The surface covered by this nanobody lies on a putative bacterial two-component transcriptional regulator, possibly a single domain of it. It runs from a strand near the N terminus, across a largely hydrophobic patch, to the C-terminal tail.

Target sequence: MGGVVFDTRHGRATVDGVPVDLTSQEVAVLSYLIHNTGRLISRTELSEHIYEYDGDRDSNTIAVFINRLRKKLGPDLIQTVRGRGYMIDAA

Starting nanobody: QVQLVESGGGLVQAGGSLRLSCAASRRGGKLVIMAWFRQAPGKEREFVAKISWNLGTTTYGDSVKGRFTISRDNAEYLVYLQMDSLKPEDTAVYYCAAVFASLPGGIFVFRMYWGQGTQVTVSS

Computed backbone of the complex, before any changes:
């Protein structure tokens, strides 16, 4: 039985019981989507949250962070609606 | 607890069709995805198709694209797999799977559950 578990208070994740390292930006993106489950979050809204929170503006984009999260946590966790944004569909 | 019940498997001649269905019982958390996988003897389990529950977005494995169609009945918590143009290579046990998500006490849990499987046999 597989699964993703993420402790929103401590920013720690496991996949199938195995710890997975997340960067501060990845934690910020994931936490925001989790606290807004069921709502499509635009790239602009995520970008404003991440850059205001972390300040990193170099080469990183929201799509890069989403792709990294998918590689680490699996392809099914974060849904993309083309032209509209991203969502975690949960309770 | 989550329970998944498959039906619709059987024996069919090559070129024929079958429709599989799977009913999910709901227990806490939110249904996010339903999917079909299959496993032939001596092979690893293979992804067949999935559908996101709220958005209805479908994805297919390369070996079944154009021949299989996944669909859902939201109100009844049912997922279907319409299998057309069946080949002997489609012979396998087909498993229903469902992903549920919840946030108990600030701990986000995203977990897949599996049915017991239904046999599909395609004769030449």
């Amino acid at each position: 039985m597989g699964g993703v578990v993420f402790d929103t208070r401590h920013g720690r994740a496991t996949v199938d019981g195995v710890p997975v390292d997340l960067t501060s930006q990845e934690v910020a993106v994931l936490s925001y989507l989790i606290h807004n489950t069921g709502r499509l979050i635009s790239r602009t809204e995520l970008s404003e949250h991440i850059y205001e929170y972390d300040g990193d503006r170099d080469s990183n984009t929201i799509a890069v962070f989403i792709n990294r999260l998918r590689k680490k946590l699996g392809p099914d966790l974060i849904q993309t609606v083309r032209g509209r944004g991203y969502m975690i569909d949960a309770a | 607890q989550v329970q998944l019940v498959e039906s619709g498997g059987g024996l069919v001649q090559a070129g024929g069709s079958l429709r599989l269905s799977c009913a999910a019982s709901r227990r806490g958390g939110k249904l996010v995805i339903m999917a079909w996988f299959r496993q032939a003897p001596g092979k690893e389990r293979e992804f067949v198709a999935k559908i996101s529950w709220n958005l209805g977005t479908t994805t297919y494995g390369d070996s079944v694209k154009g021949r299989f169609t996944i669909s859902r009945d939201n109100a009844e918590y049912l997922v279907y797999l319409q299998m057309d143009s069946l080949k002997p290579e489609d012979t396998a046990v087909y498993y229903c799977a469902a992903v549920f998500a919840s946030l108990p006490g600030g701990i986000f849990v995203f977990r897949m559950y599996w049915g017991q499987g239904t046999q599909v046999t395609v004769s030449s």

All structures and binding effects described here are computed, and none has been measured. Residues are numbered sequentially along each chain, without an antibody numbering scheme.

At the outset, the nanobody's CDR3 loop pairs backbone to backbone with the target from Gly2 to Thr8, while CDR1 and CDR2 reach target Asp76, Gln79 and the C-terminal region. Every substitution is made in the nanobody, and each variant is compared with the parent, meaning the best design so far.

The p.Leu103Lys variant is predicted to bind about as tightly as the parent. In CDR3, Leu103 rests against Ile34 of a target helix. Lysine trades this nonpolar contact for hydrogen bonds to the Ile34 backbone and to target Thr37. The exchange appears to be even, and leucine stays.

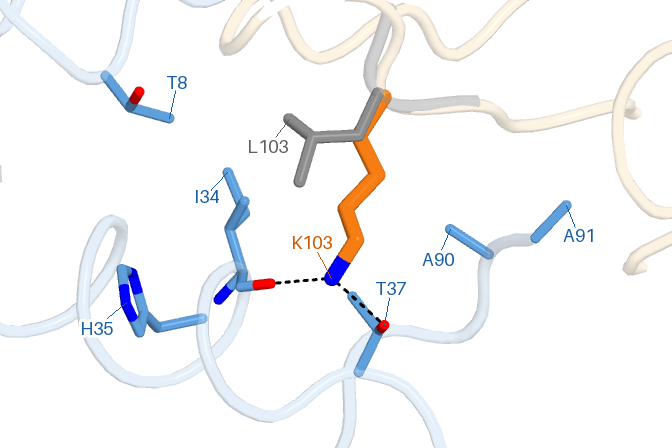
The p.Leu103Lys site near target Ile34, His35 and Thr37, with the old side chain in gray, the new one in orange and target residues in blue. Each close-up shows one of several predicted models, with close polar atoms joined by dashes; a bond that most other predictions lack is treated as absent in the text.

In CDR2, p.Lys50Tyr is computed to be unfavorable. Lys50 forms a salt bridge with target Asp76, whereas tyrosine only grazes Asp76 and Gln79. A neutral ring cannot replace the charge pairing, which probably explains the loss, and the parent keeps its lysine.

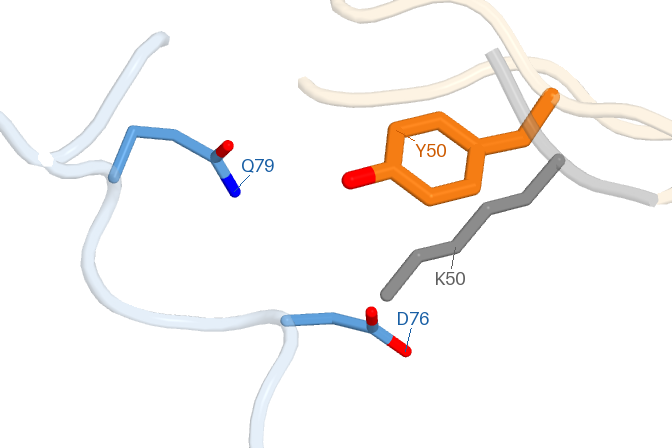
The p.Lys50Tyr site with target Asp76 and Gln79.

With p.Ser102Tyr, predicted binding is essentially unchanged. Neither side chain at this CDR3 position makes lasting contact with the target, so the added ring seems to have nothing to work on. It is not adopted.

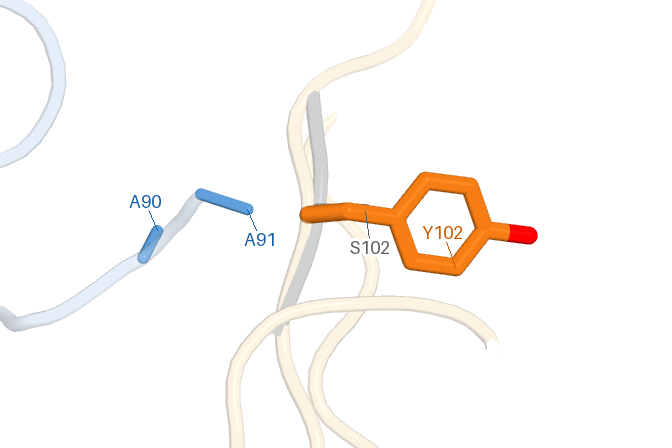
The p.Ser102Tyr site with target Ala90 and Ala91.

The p.Met112His substitution is computed to be neutral. Histidine preserves this CDR3 residue's backbone hydrogen bond with target Gly2, lies against that glycine and adds a hydrogen bond to target Asp76. Meanwhile, nanobody Leu55 loses touch with target Val81. With no net gain, the parent stands.

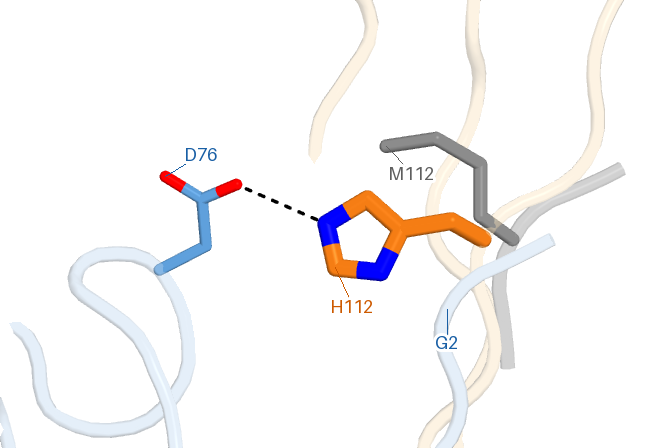
The p.Met112His site with target Gly2 and Asp76.

By the model, p.Leu55Asn is about as likely to bind as the parent. Leu55 in CDR2 lies across target Gln79, Val81 and Met87, and the polar asparagine maintains none of these contacts. Leucine is retained, although its packing apparently contributes little.

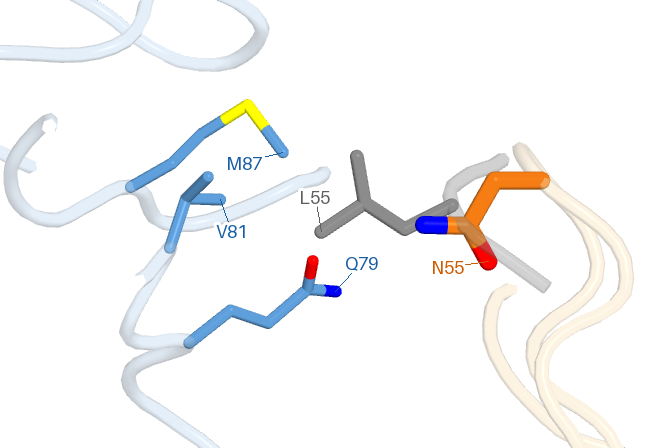
The p.Leu55Asn site with target Gln79, Val81 and Met87.

A variant combining p.Ser52Asn and p.Leu55Phe is predicted to bind more tightly. In CDR2, Ser52 only brushes target Gln79, but the longer asparagine forms a hydrogen bond with it. Phe55 covers the same target residues as leucine, Gln79, Val81 and Met87, with a broader, flatter surface. Either change could supply the gain. Both are carried forward in the new parent.

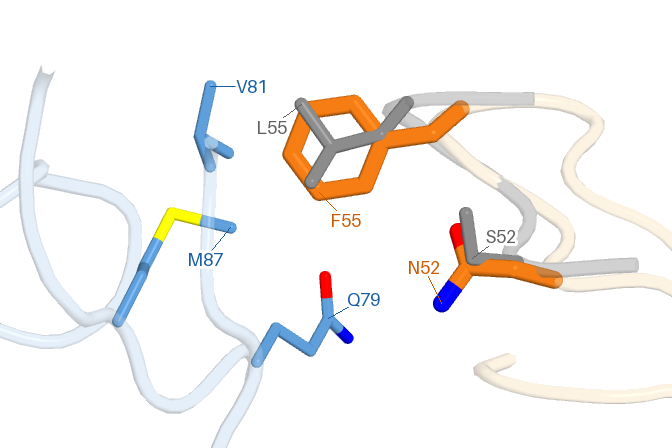
The p.Ser52Asn and p.Leu55Phe sites with target Gln79, Val81 and Met87.

Introducing p.Gly105Asp makes no appreciable difference to predicted binding. Neither glycine nor aspartate engages the target from this part of CDR3, so the new charge has no partner there. Glycine remains.

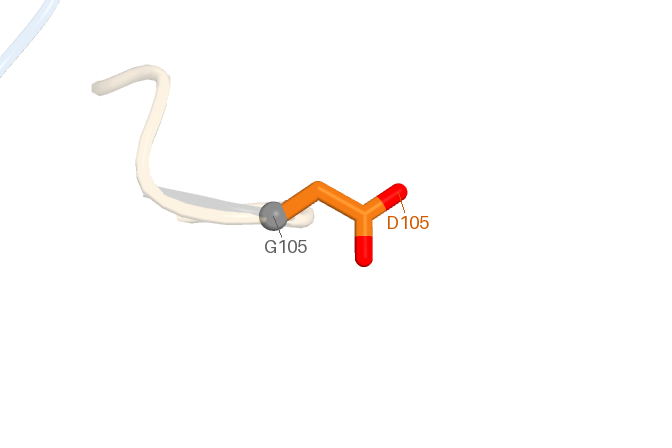
The p.Gly105Asp site, with no target residue near enough to be drawn.

Together, p.Phe55Leu and p.Phe108Ser make the nanobody far less likely to bind, by the model. The variant cannot be placed reliably on the target, so its contacts are unknown. In the parent, Phe108 of CDR3 sits among target Phe6, Ile34, Leu77, Ile88 and Ala90, a hydrophobic pocket that a small, polar serine could not fill. Because the starting design accommodates Leu55, suspicion falls on position 108, though the pair does not prove it. Both substitutions are discarded.

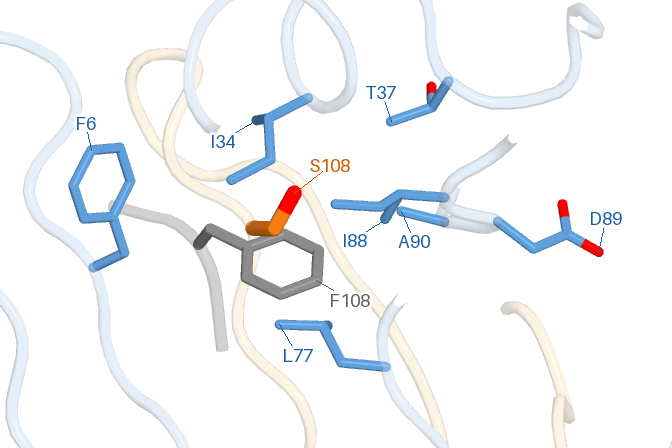
The p.Phe108Ser site, superimposed on the parent's pose, with target Phe6, Ile34, Leu77 and Ile88.

The pairing of p.Leu103Phe with p.Val109Glu is computed to be neutral. Phe103 extends leucine's contact with target Ile34 to Thr8 and His35, while position 109 in CDR3 only skims the target strand with either side chain. Elsewhere, nanobody Asn54 gains a hydrogen bond to target Asp89, and nanobody Phe110 loses its packing against target Val4. The wider contact brings no net benefit, and neither substitution is kept.

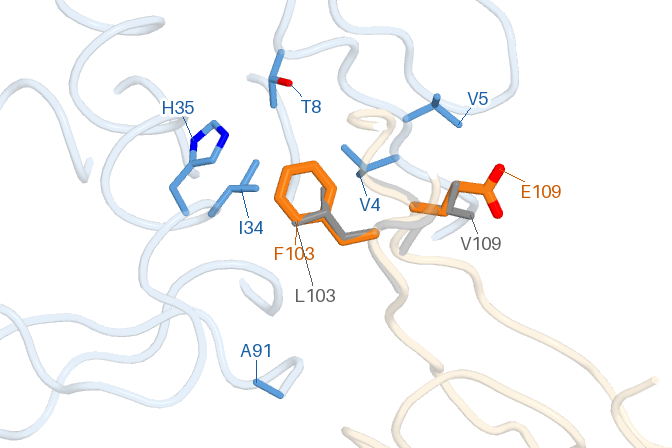
The p.Leu103Phe and p.Val109Glu sites with target Val4, Val5, Thr8, Ile34 and His35.

Combining p.Gly106Lys and p.Met112Leu in CDR3 leaves predicted binding much as it is. Lys106 retains glycine's hydrogen bonds to target Thr8, which require only the nanobody's backbone, and lies alongside the like-charged target Arg9. Leu112 touches target Met1 but lacks methionine's backbone bond with Gly2. The effects may be small or may cancel, and the parent is unchanged.

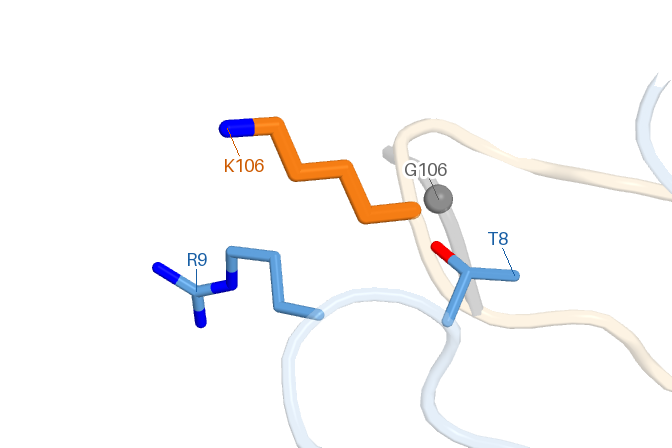
The p.Gly106Lys site with target Thr8 and Arg9.

The p.Ala101Phe variant is predicted to bind much more weakly. In the parent, Ala101 of CDR3 lies against target Ala90 and shares a backbone hydrogen bond with Ala91. Phenylalanine reaches target Thr37, Asp89 and Ala90, but the backbone bond disappears, as does the salt bridge between nanobody Lys30 and target Asp89. The ring probably crowds the target's tail, and it is rejected.

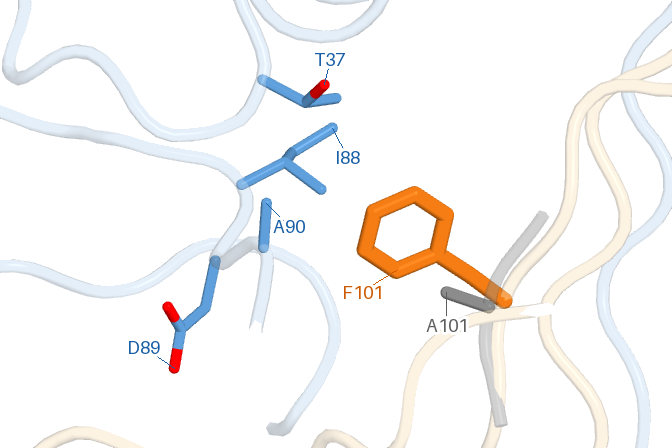
The p.Ala101Phe site with target Thr37, Ile88, Asp89 and Ala90.

In CDR1, p.Val32Ala is computed to be favorable. Val32 makes only glancing contact with target Gln79 and Asp89, whereas alanine settles against target Ala90. Nanobody Leu31 gains a backbone hydrogen bond with target Ala91, and both Asn54 and the Phe55 backbone gain bonds to target Asp89. The smaller side chain seems to let the tail fit more closely. Nanobody Lys30 again loses its salt bridge, which suggests that this bridge is dispensable. The variant becomes the parent.

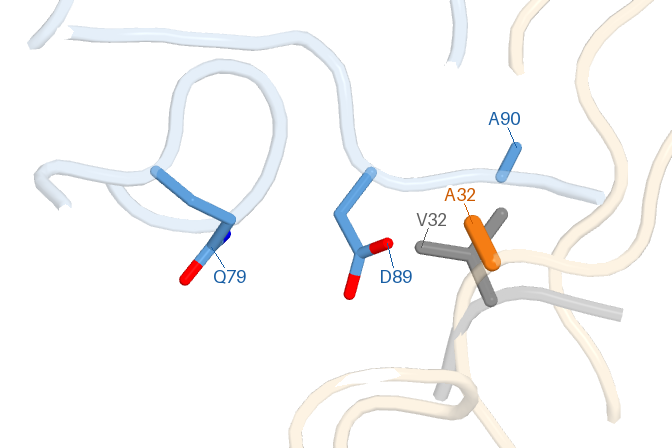
The p.Val32Ala site with target Gln79, Asp89 and Ala90.

On its own, p.Val109Glu is predicted to bind no more and no less tightly than the parent. Both side chains merely graze target Val4. Neighboring side chains in a strand point in opposite directions, so this one probably faces away from the surface occupied by nanobody Phe108 and Phe110. Valine stays.

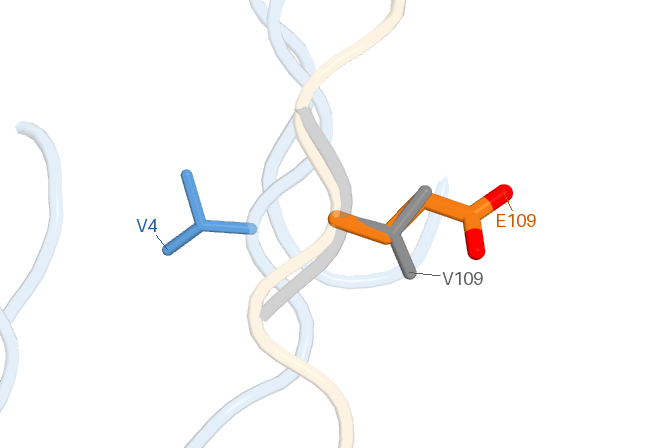
The p.Val109Glu site with target Val4.

The p.Ile33Val variant is less likely to bind, by the model. Ile33 in CDR1 touches target Met1 and Asp76, and valine, one carbon shorter, holds neither contact. The bond from the nanobody's Phe55 backbone to target Asp89 also goes. Isoleucine's reach appears to matter, and it is preserved.

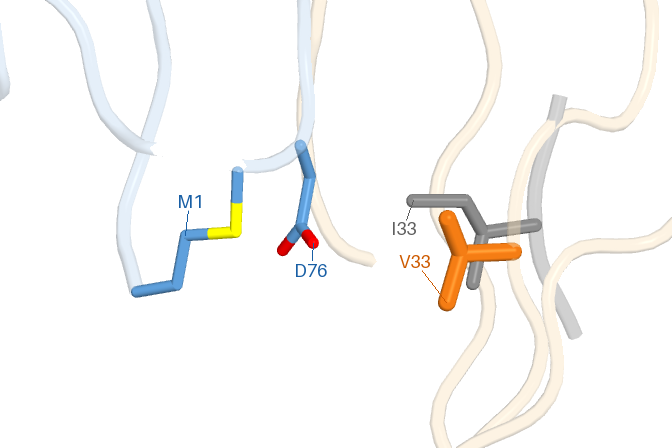
The p.Ile33Val site with target Met1 and Asp76.

Weaker binding is predicted for p.Phe110Leu. In CDR3, Phe110 covers target Gly2, Val4, Asp76 and Leu77 and forms backbone hydrogen bonds with Gly3 and Val4. Leucine keeps only the interactions with Val4 and Leu77. The nanobody also moves on the target, and its Leu31, Ala32 and Phe55 lose contacts with the tail. The broad ring may help set the orientation of the whole interface, and it remains in the parent.

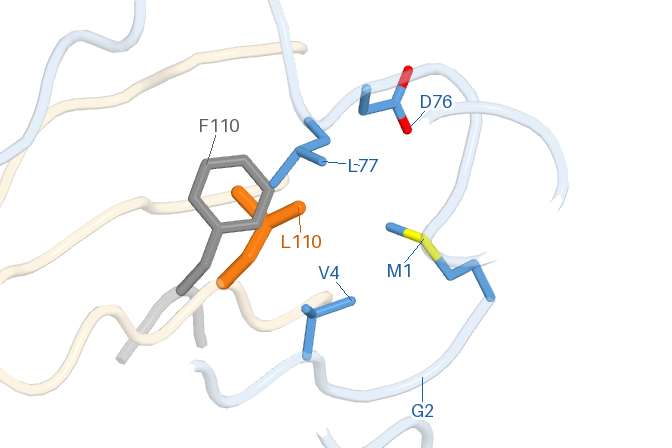
The p.Phe110Leu site with target Met1, Gly2, Val4, Asp76 and Leu77.

The combination of p.Ala101Phe and p.Leu103Phe is computed to be unfavorable. Ala101 now only brushes target Ala90, while Phe101 presses against target Thr37, Ile88, Asp89 and Ala90. Phe103 again spreads from target Ile34 to Thr8 and His35. The tail gains contacts with nanobody Trp53 and Asn54 but loses others with Lys30, Ala32 and Phe55. Bulk at position 101 is the likelier cause, given its earlier effect alone. Neither substitution is retained.

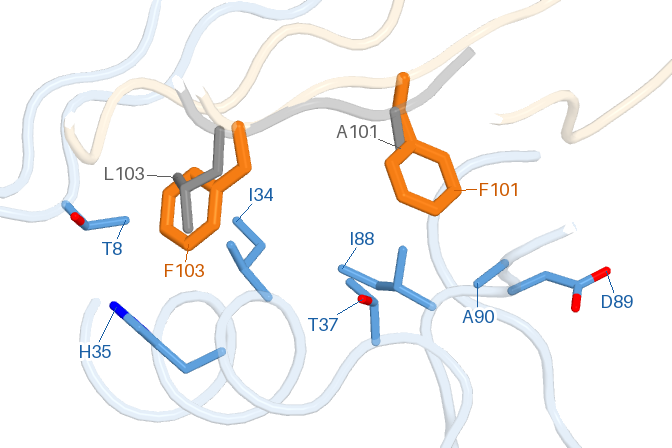
The p.Ala101Phe and p.Leu103Phe sites with target Thr8, Ile34, His35, Thr37, Asp89 and Ala90.

A variant carrying p.Asn52Asp and p.Phe108Tyr is predicted to bind far more weakly. Asn52 in this parent only skims target Gln79 and Asp89, and aspartate brings a negative charge near that acidic tail. Tyr108 keeps the backbone bond with target Phe6 but loses the packing against it, and makes a new hydrogen bond to the Asp89 backbone. Nanobody Leu31, Ala32 and Phe55 lose tail contacts. Charge repulsion, a hydroxyl in the hydrophobic pocket, or both could be responsible, and the pair is dropped.

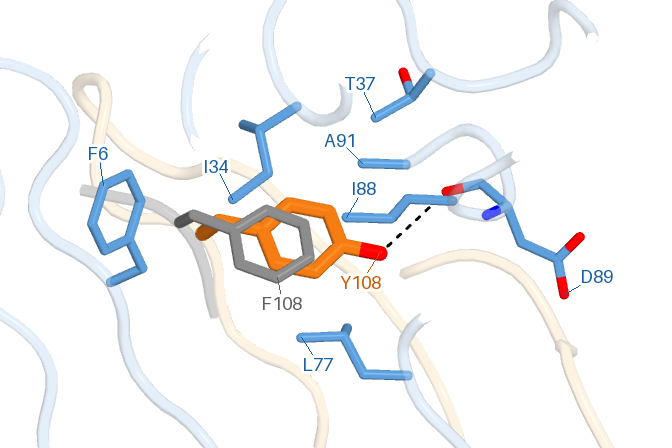
The p.Phe108Tyr site with target Phe6, Ile34, Leu77, Ile88 and Asp89.

With p.Lys30Ala and p.Ala32Val, the nanobody is less likely to bind, by the model. Ala30 in CDR1 touches target Ala90 and Ala91 as lysine does. Val32 gives up alanine's contact with Ala90, and the backbone bonds from nanobody Leu31 and Phe55 to the tail vanish. This largely reverses the changes seen with p.Val32Ala, implicating valine, although a contribution from position 30 cannot be excluded. The parent is kept.

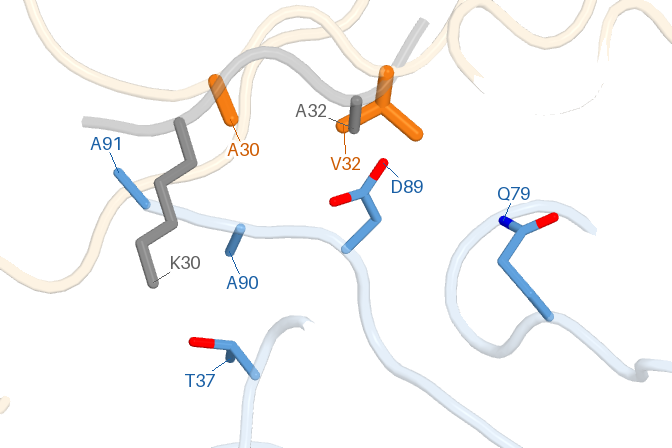
The p.Lys30Ala and p.Ala32Val sites with target Gln79, Asp89, Ala90 and Ala91.

The p.Phe108His substitution is computed to be strongly unfavorable. No dependable arrangement of the complex emerges, so histidine's contacts cannot be described. Its smaller, more polar ring presumably fits poorly among target Phe6, Ile34, Leu77 and Ile88. As the only change in this variant, it ties the loss directly to position 108, and phenylalanine stays.

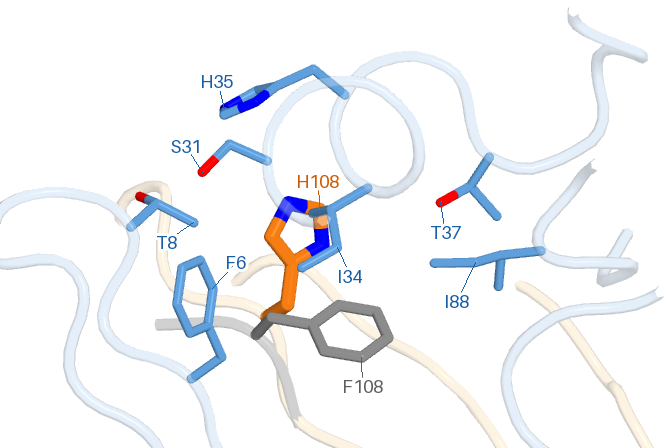
The p.Phe108His site, superimposed on the parent's pose, with target Phe6, Ile34 and Ile88.

The best design overall carries p.Val32Ala, p.Ser52Asn and p.Leu55Phe. It is predicted to bind more tightly than the starting nanobody, and its interface is modelled with confidence.

Final nanobody: QVQLVESGGGLVQAGGSLRLSCAASRRGGKLAIMAWFRQAPGKEREFVAKINWNFGTTTYGDSVKGRFTISRDNAEYLVYLQMDSLKPEDTAVYYCAAVFASLPGGIFVFRMYWGQGTQVTVSS

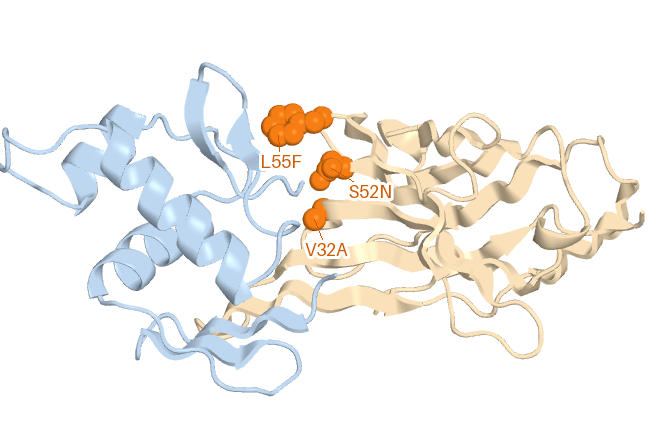
The whole final complex, with the target in pale blue, the nanobody in pale orange and side chains that differ from the start as orange spheres.

Against this target, the predictions favor a CDR3 that pairs with the N-terminal strand and presents phenylalanine at nanobody positions 108 and 110. Phe108 fills the pocket formed by target Phe6, Ile34, Leu77 and Ile88, and every variant with a more polar residue there is predicted to bind far more weakly. Phe110 covers target Val4, Asp76 and Leu77 more fully than leucine does. Around target Asp76, the predictions favor the positive charge of nanobody Lys50 and the reach of Ile33.

The target's tail appears to need room, with alanine preferred to valine at nanobody position 32 and to phenylalanine at 101. Nanobody Asn52 and Phe55 are favored as a pair beside target Gln79, Val81 and Met87, while the substitutions tried at positions 102, 103, 105, 106, 109 and 112 offer no computed gain. The changes to avoid are polarity in the hydrophobic pocket, loss of the salt bridge to target Asp76, shorter side chains at nanobody positions 33 and 110, and bulk at positions 32 and 101.